Biochemist: What is the target?

Structural biologist: A LuxR C-terminal-related transcriptional regulator from Gammaproteobacteria, possibly just one domain of it.

Biochemist: We start from an 86-residue minibinder. Where does it sit?

Target: EHKTLSISWSHYPESALLTHREKEILNKLRIGASNNEIARSLFISENTVKTHLYNLFKKIAVKNRTQAVSWANDNLRR

Starting binder: MTKQELYDELEKEYFKKYKKEIKEELKKHGKKLPKDYNKLVDKYFPEDDFEEVYLDPNNKKLRIVFEILVKIADELDEAMDKILAQ

Computed backbone of the complex, before any changes:
């Protein structure tokens, strides 16, 4: 599977670039948590969650929440 | 001090640290600096879907402001990680 560098690249580089907080937030998105629910569970403000989502979306090259959940389902453990 | 109280204090400190820079950038676009980090995000970046953030001409104008907000969030993460790891 030597021609799968692009697949391996997208799996490893994106996951390796996320901070632990970013992974926590993304996993909460996967189970349908709202920004408010994420903020309460992590003891941060709702608007800090939104700021983290912006940075997270930029790191994994997605444009919205739906794409981020799809990315997480494909790239993070369940 | 609880995790939430620690986070709230750090959020205020980092907003204060970048307050002048944010104010100056907003002024270039005829915008006023809101009272705190949360009011700033609510007023100028209300959407959860970042498609509008990337494509909206107003959000393109405020891209530098949002990049500062991302920097604040990253610094908050690092500060929390260091304190909680002690």
């Amino acid at each position: 599977e030597h021609k799968t560098l692009s697949i391996s690249w997208s799996h490893y580089p994106e996951s390796a670039l996320l901070t632990h907080r970013e992974k926590e937030i993304l996993n909460k998105l996967r189970i349908g948590a709202s920004n408010n629910e994420i903020a309460r569970s992590l003891f941060i403000s709702e608007n800090t969650v939104k700021t983290h989502l912006y940075n997270l979306f930029k790191k994994i090259a997605v444009k919205n929440r739906t794409q981020a959940v799809s990315w997480a389902n494909d790239n993070l453990r369940r | 001090m609880t995790k939430q109280e620690l986070y709230d204090e750090l959020e205020k400190e980092y907003f204060k640290k970048y307050k002048k820079e944010i104010k100056e950038e907003l002024k270039k676009h005829g915008k006023k600096l809101p009272k705190d980090y949360n009011k700033l995000v609510d007023k100028y970046f209300p959407e959860d879907d970042f498609e509008e953030v990337y494509l909206d001409p107003n959000n393109k104008k405020l891209r530098i402001v949002f990049e500062i907000l991302v920097k604040i969030a990253d610094e908050l993460d690092e500060a929390m990680d260091k304190i909680l790891a002690q």

Structural biologist: Mainly along the target's helix from N47 to K58, and beside the preceding loop, F43 to S45. Every structure and binding outcome here is a computed prediction, with no assay behind it.

Biochemist: Each round makes changes to the running best binder, initially the starting one. Before I put A73S and D81E on the order sheet, do they hurt binding?

Structural biologist: Yes, predicted binding suffers. Both are in helix 4, where A73 nestles against the target's T51 and H52, while D81 has no lasting contact. The variant has no reliable placement on the target. A hydroxyl may suit that snug spot poorly, but I can't separate the changes.

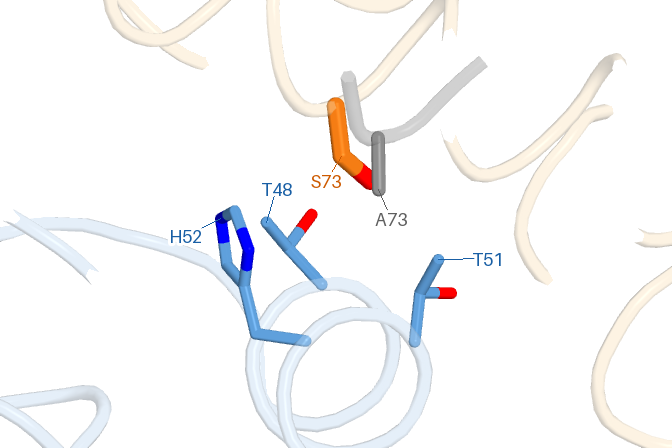
A73S near the target's T48, T51 and H52, with the old side chain gray, the new one orange and target residues blue. Throughout, dashed lines are the polar contacts of just the one model drawn; a bond that most other predictions lack is treated as absent in the text.

Biochemist: Do V70S and D81N improve recognition?

Structural biologist: No, predicted recognition worsens. V70, also in helix 4, rests against the target's T51 and N55, and again the variant cannot be placed with confidence. Serine's smaller, polar side chain is the likelier cause, since the binder's D81 has no steady partner.

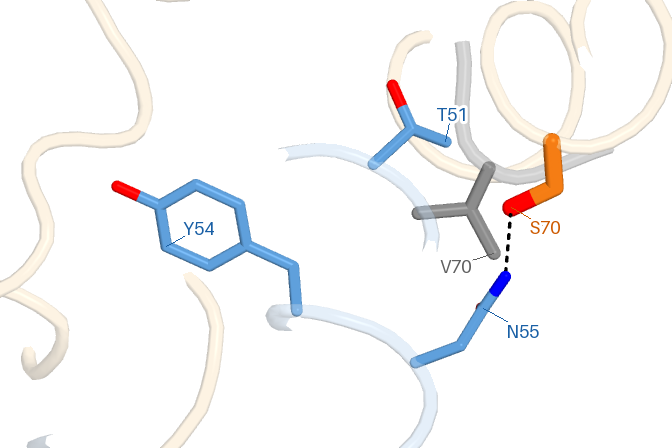
V70S with the target's T51, Y54 and N55.

Biochemist: Would D48Y and F66Y make the binder better?

Structural biologist: Probably not; it looks worse. The binder's loop residue D48 grazes the target's N35 and K50, and F66 in helix 4 leans on the target's Y54. With no trustworthy arrangement for the variant, its contacts can't tell us why.

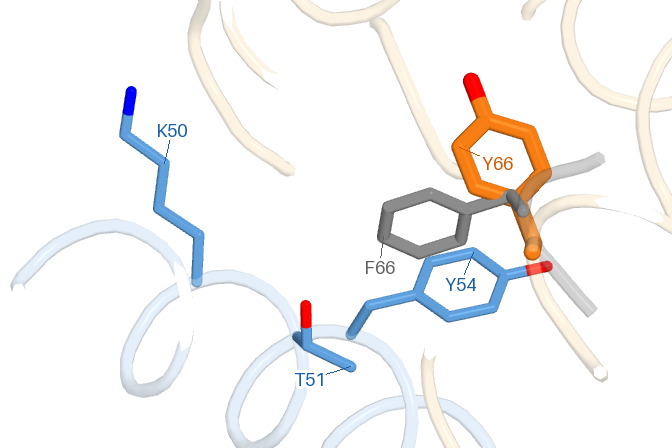
F66Y with the target's K50, T51 and Y54.

Biochemist: Would ordering D42E and V70I cost me any binding?

Structural biologist: No, they're predicted to be essentially neutral. In helix 2, the longer E42 gives up aspartate's hydrogen bond to the target's N47, and the binder's N38 loses a backbone hydrogen bond there. I70 keeps the target's N55 but loses T51. These losses seem tolerable, but the starting design remains the running best.

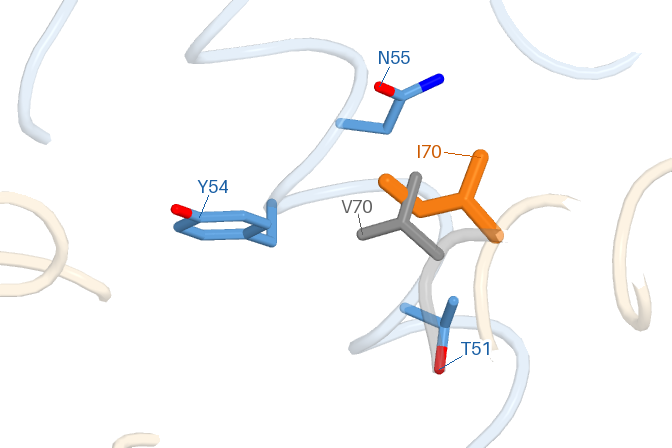
V70I with the target's T51, Y54 and N55.

Biochemist: Is recognition improved by Q4F and E47Q?

Structural biologist: No, it's predicted to be about the same. In helix 1, Q4 only brushes the target's F43 and I44, whereas F4 lies against R40 and F43. The binder's loop position 47 stays peripheral, skimming the target's K50 and now Y54. The added contact brings no net gain, so neither change is kept.

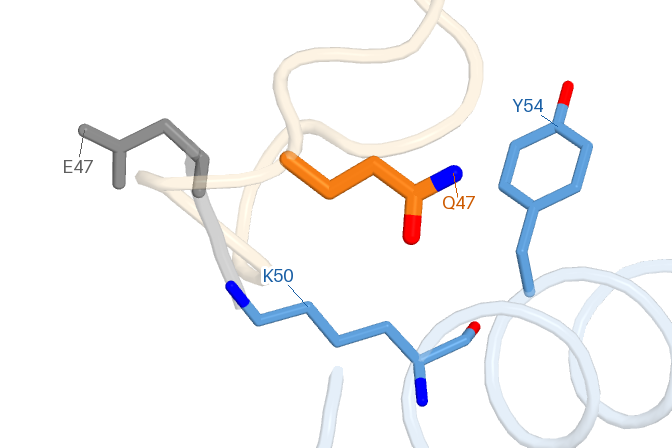
E47Q with the target's K50 and Y54.

Biochemist: Would R63L and V70Q give a better binder?

Structural biologist: Probably not; the prediction is worse. R63 in helix 4 hardly reaches the target's Y54, while V70 sits firmly on T51 and N55. The variant's position is uncertain. Serine and glutamine at binder position 70 both accompany setbacks, hinting that it prefers a nonpolar side chain.

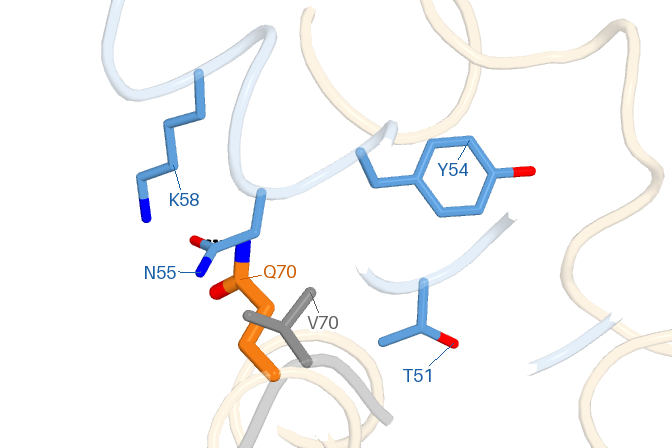
V70Q with the target's T51, Y54, N55 and K58.

Biochemist: Before I order Y7H and E47P, do they hurt binding?

Structural biologist: No, they're predicted to help, and both enter the running best. In helix 1, Y7 touches the target's I44 and hydrogen-bonds to T48. H7 does both and adds a hydrogen bond to the target's S45 backbone, perhaps because its compact ring can both donate and accept. P47 drops a marginal contact with the target's K50 but may stiffen the binder's loop. Either could contribute.

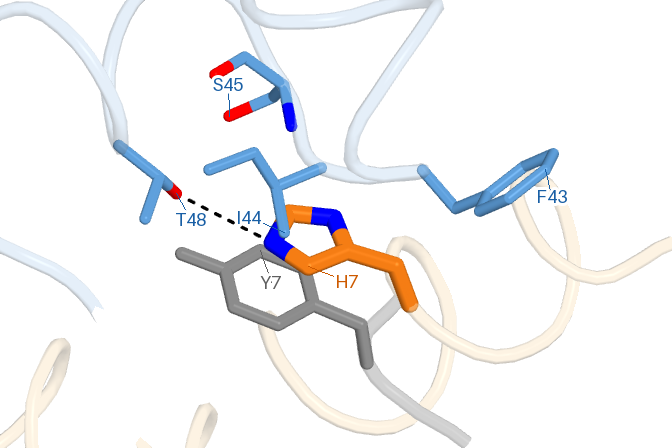
Y7H with the target's F43, I44, S45 and T48.

Biochemist: Do D48E and F66Y confer better recognition?

Structural biologist: No, modelled recognition worsens. In the running best, the binder's D48 forms a salt bridge with the target's K50, which E48 loses despite its identical charge. Y66 keeps the target's Y54 but loses N55. The binder's H7 also loses its backbone partner, and its D74 approaches the target's like-charged E22. No single cause stands out.

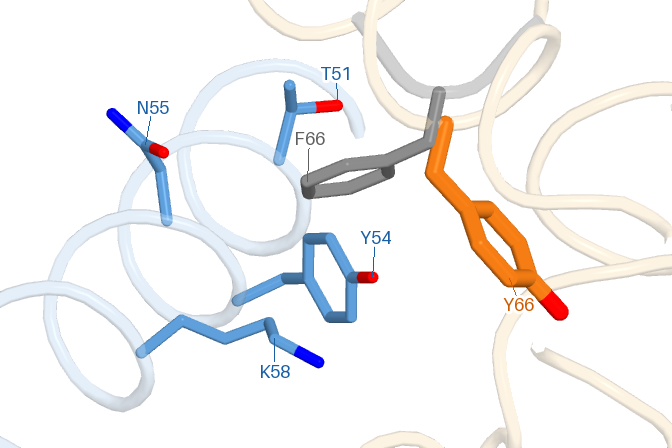
F66Y with the target's T51, Y54, N55 and K58.

Biochemist: Would Y54F and F66Y improve the binder?

Structural biologist: Probably, yes, and both are carried forward. The binder's Y54, in helix 3, has no steady contact, but F54 settles among the target's Y54, F57, K58 and K63. Losing the hydroxyl plausibly lets the ring lie between aromatic rings and lysine carbon chains. Y66 stays on the target's Y54. The binder's F45 and P47 gain contacts, though its D48 loses the salt bridge. F66Y also appears in two setbacks, so I suspect Y54F matters more.

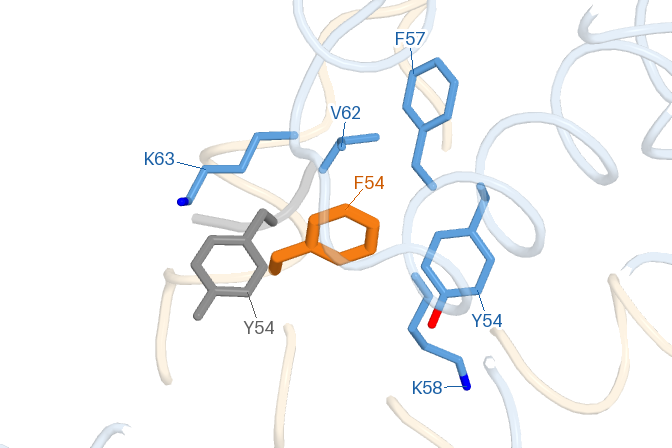
Y54F with the target's Y54, F57, K58, V62 and K63.

Biochemist: If I order Y37N and F45L, does binding suffer?

Structural biologist: No, predicted binding improves greatly, and both join the running best. In helix 2, Y37 rests on the target's N47, which N37 scarcely reaches. In the loop, L45 keeps phenylalanine's contacts with the target's K50, T51 and Y54, including the backbone hydrogen bond to K50. Smaller side chains might ease the fit, but the contacts don't explain so large a gain.

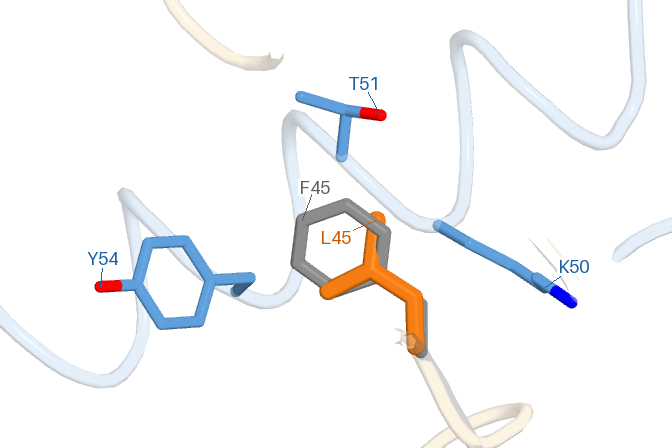
F45L with the target's K50, T51 and Y54.

Biochemist: Do E51H and F54L improve recognition?

Structural biologist: No, predicted recognition worsens sharply. In helix 3, H51 trades glutamate's salt bridge with the target's K63 for a backbone hydrogen bond. L54 keeps the target's Y54 but lets go of F57, K58 and K63, suggesting that leucine cannot span the patch. The binder's L45 and P47 lose their backbone hydrogen bonds too.

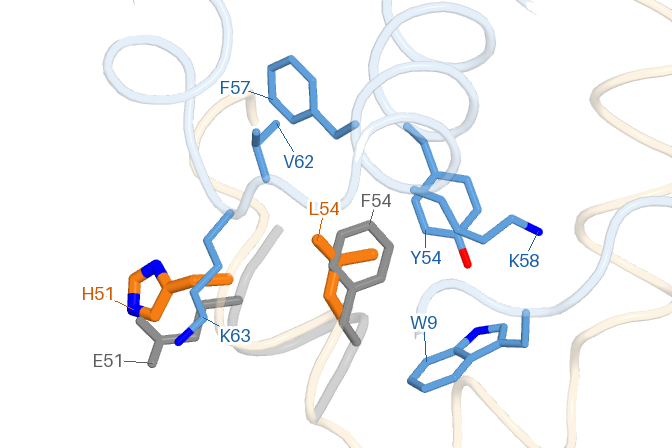
F54L and E51H with the target's Y54, F57, K58, V62 and K63.

Biochemist: Would Y66S and V70I make it better?

Structural biologist: Probably not; it looks far worse. S66 hydrogen-bonds to the target's Y54 but offers much less surface than a ring. I70 again loses the target's T51, and the binder's L45 detaches from the target's K50. V70I was tolerated earlier, so I suspect the missing ring, although the surrounding design has changed.

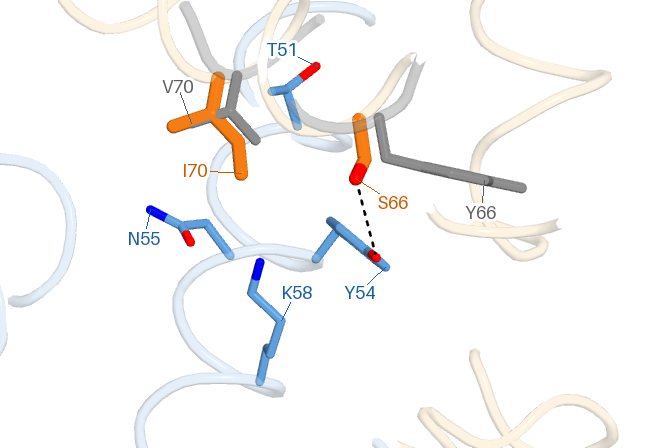
V70I and Y66S with the target's T51, Y54, N55 and K58.

Biochemist: Would putting V53A and F54L on the order sheet hurt binding?

Structural biologist: Yes, badly, in the prediction. In helix 3, V53 touches the target's Y54 and the shorter alanine doesn't. L54 only skims the target's Y54, K58 and V62. Both remove nonpolar surface, and the binder's loop loses backbone hydrogen bonds to the target's N35, K50 and R65.

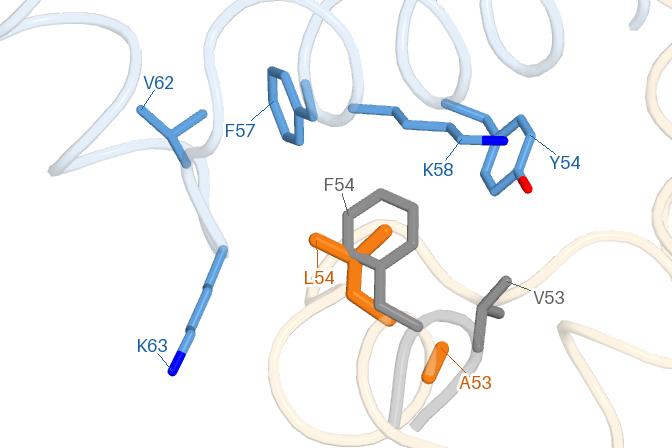
F54L and V53A with the target's Y54, F57, K58, V62 and K63.

Biochemist: Is the target better recognized with E11Q and I22L?

Structural biologist: No, predicted recognition worsens. Both are in helix 1. Q11 keeps glutamate's hydrogen bond to the target's S45 and adds one to T48, while neither I22 nor L22 has a steady target contact. The binder's Q4, however, releases the target's F43 and I44, which may outweigh the gains.

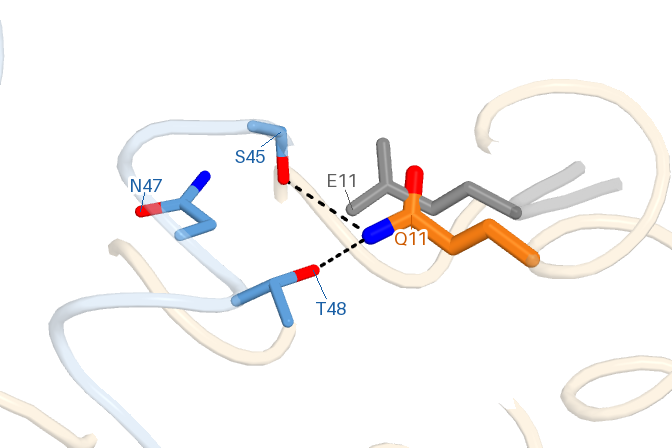
E11Q with the target's S45, N47 and T48.

Biochemist: Would H7Y and F54Y make a better binder?

Structural biologist: Probably not; it looks much worse. Both restore starting residues. Y7 keeps the hydrogen bond to the target's T48 but loses the one to the S45 backbone. The binder's Y54 makes a backbone hydrogen bond with the target's Y54 but abandons the patch that phenylalanine covers. That fits the earlier gains, without isolating either change.

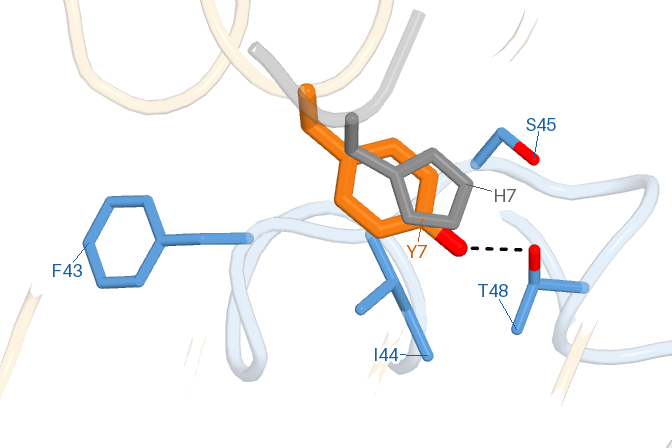
H7Y with the target's F43, I44, S45 and T48.

Biochemist: Before I order N38Y and D48W, do they harm binding?

Structural biologist: Yes, predicted binding suffers heavily. In helix 2, Y38 loses asparagine's hydrogen bond to the target's N47. The binder's D48 now pairs with the target's R65 through a salt bridge and a backbone hydrogen bond. W48 forfeits both while spreading over the target's L29, N35, L53 and R65. Bulk seems a poor substitute for those polar pairings.

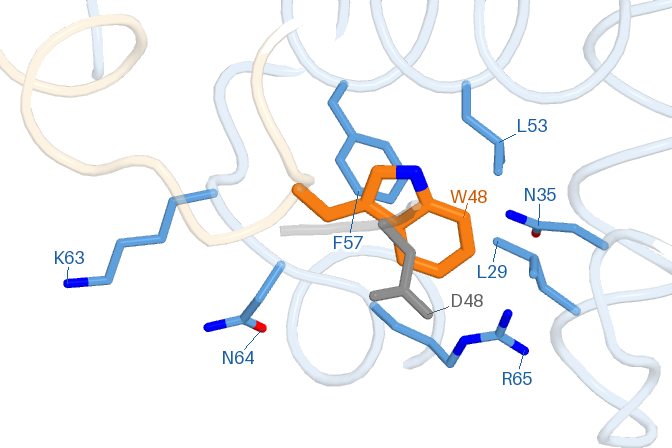
D48W with the target's L29, N35, L53 and R65.

Biochemist: Do K3F and V53N confer improved recognition?

Structural biologist: No, modelled recognition is far worse. In helix 1, F3 touches the target's F43 just as lysine does. N53, like alanine before it, loses the target's Y54, and the same backbone hydrogen bonds from the binder's loop disappear. Valine's nonpolar branches may help hold that region in place.

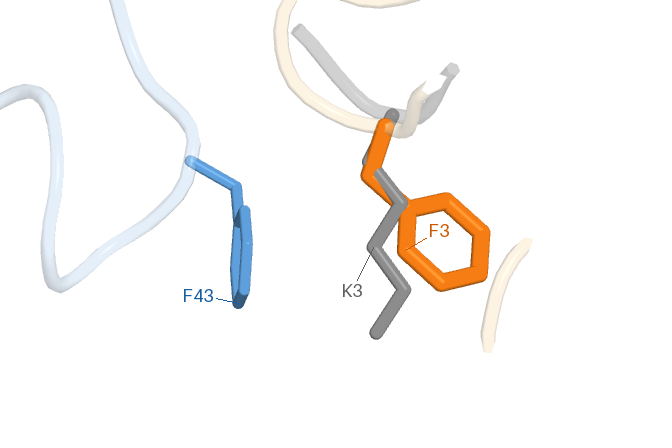
K3F with the target's F43.

Biochemist: Would E11Q and P46K make the binder better?

Structural biologist: Probably not; it looks far worse. Q11 swaps a hydrogen bond with the target's S45 for one with T48, and the binder's Q4 again releases the target's F43 and I44. In the loop, P46 grazes the target's K50, whereas K46 has no lasting contact. Lysine may loosen the loop or repel the target's nearby positive charge.

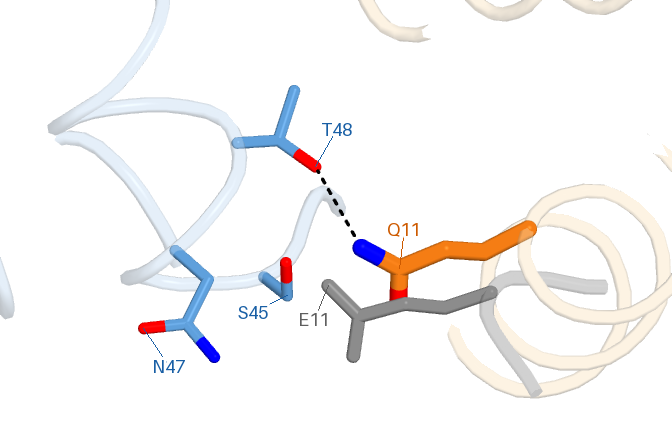
E11Q with the target's S45, N47 and T48.

Biochemist: If F50S and F54L go on the order sheet, does binding suffer?

Structural biologist: Yes, severely, by prediction. The binder's loop residue F50 covers the target's L53, Y54 and F57 and shares a backbone hydrogen bond with K63. S50 merely brushes the target's K63 and N64, and L54 retains only K58. Removing both rings probably leaves the hydrophobic patch largely uncovered.

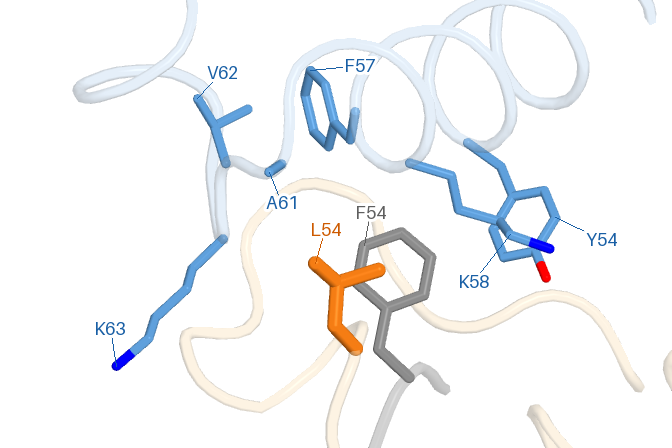
F54L with the target's Y54, F57, K58, V62 and K63.

Biochemist: Which design comes out best overall?

Structural biologist: The one carrying Y7H, Y37N, F45L, E47P, Y54F and F66Y. It is predicted to bind far better than the start, with a confidently modelled interface.

Final binder: MTKQELHDELEKEYFKKYKKEIKEELKKHGKKLPKDNNKLVDKYLPPDDFEEVFLDPNNKKLRIVYEILVKIADELDEAMDKILAQ

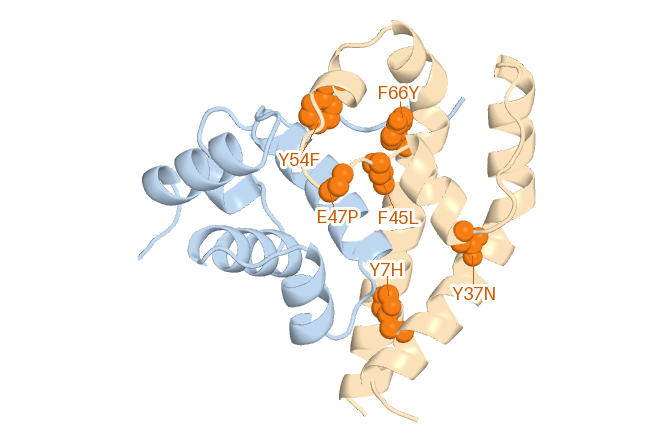
The whole final complex, with the target pale blue, the binder pale orange and side chains that differ from the start as orange spheres.

Biochemist: So what does this target want from a binder?

Structural biologist: The predictions favor nonpolar cover around the target's Y54 and F57: phenylalanines at binder positions 50 and 54, valine at 53, leucine at 45 and an aromatic ring at 66. Compact V70 and A73 suit the target's T51.

Around that core, they favor well-matched polar groups. The binder's H7 and E11 meet the target's S45, and its N38 meets the target's N47. Binder acids D42, D48, E51 and D77 pair with the target's K50, R65, K63 and R21, respectively. The binder's loop, with prolines at 46 and 47, offers backbone hydrogen bonds, and the one from L45 to the target's K50 vanishes in every large setback.

They disfavor leucine or tyrosine at binder position 54, small or polar replacements at 50 and 53, serine at 66, polar residues at 70, glutamine at 11 and replacing the aspartate at 48. Because the changes come in pairs, each single-position preference remains an inference.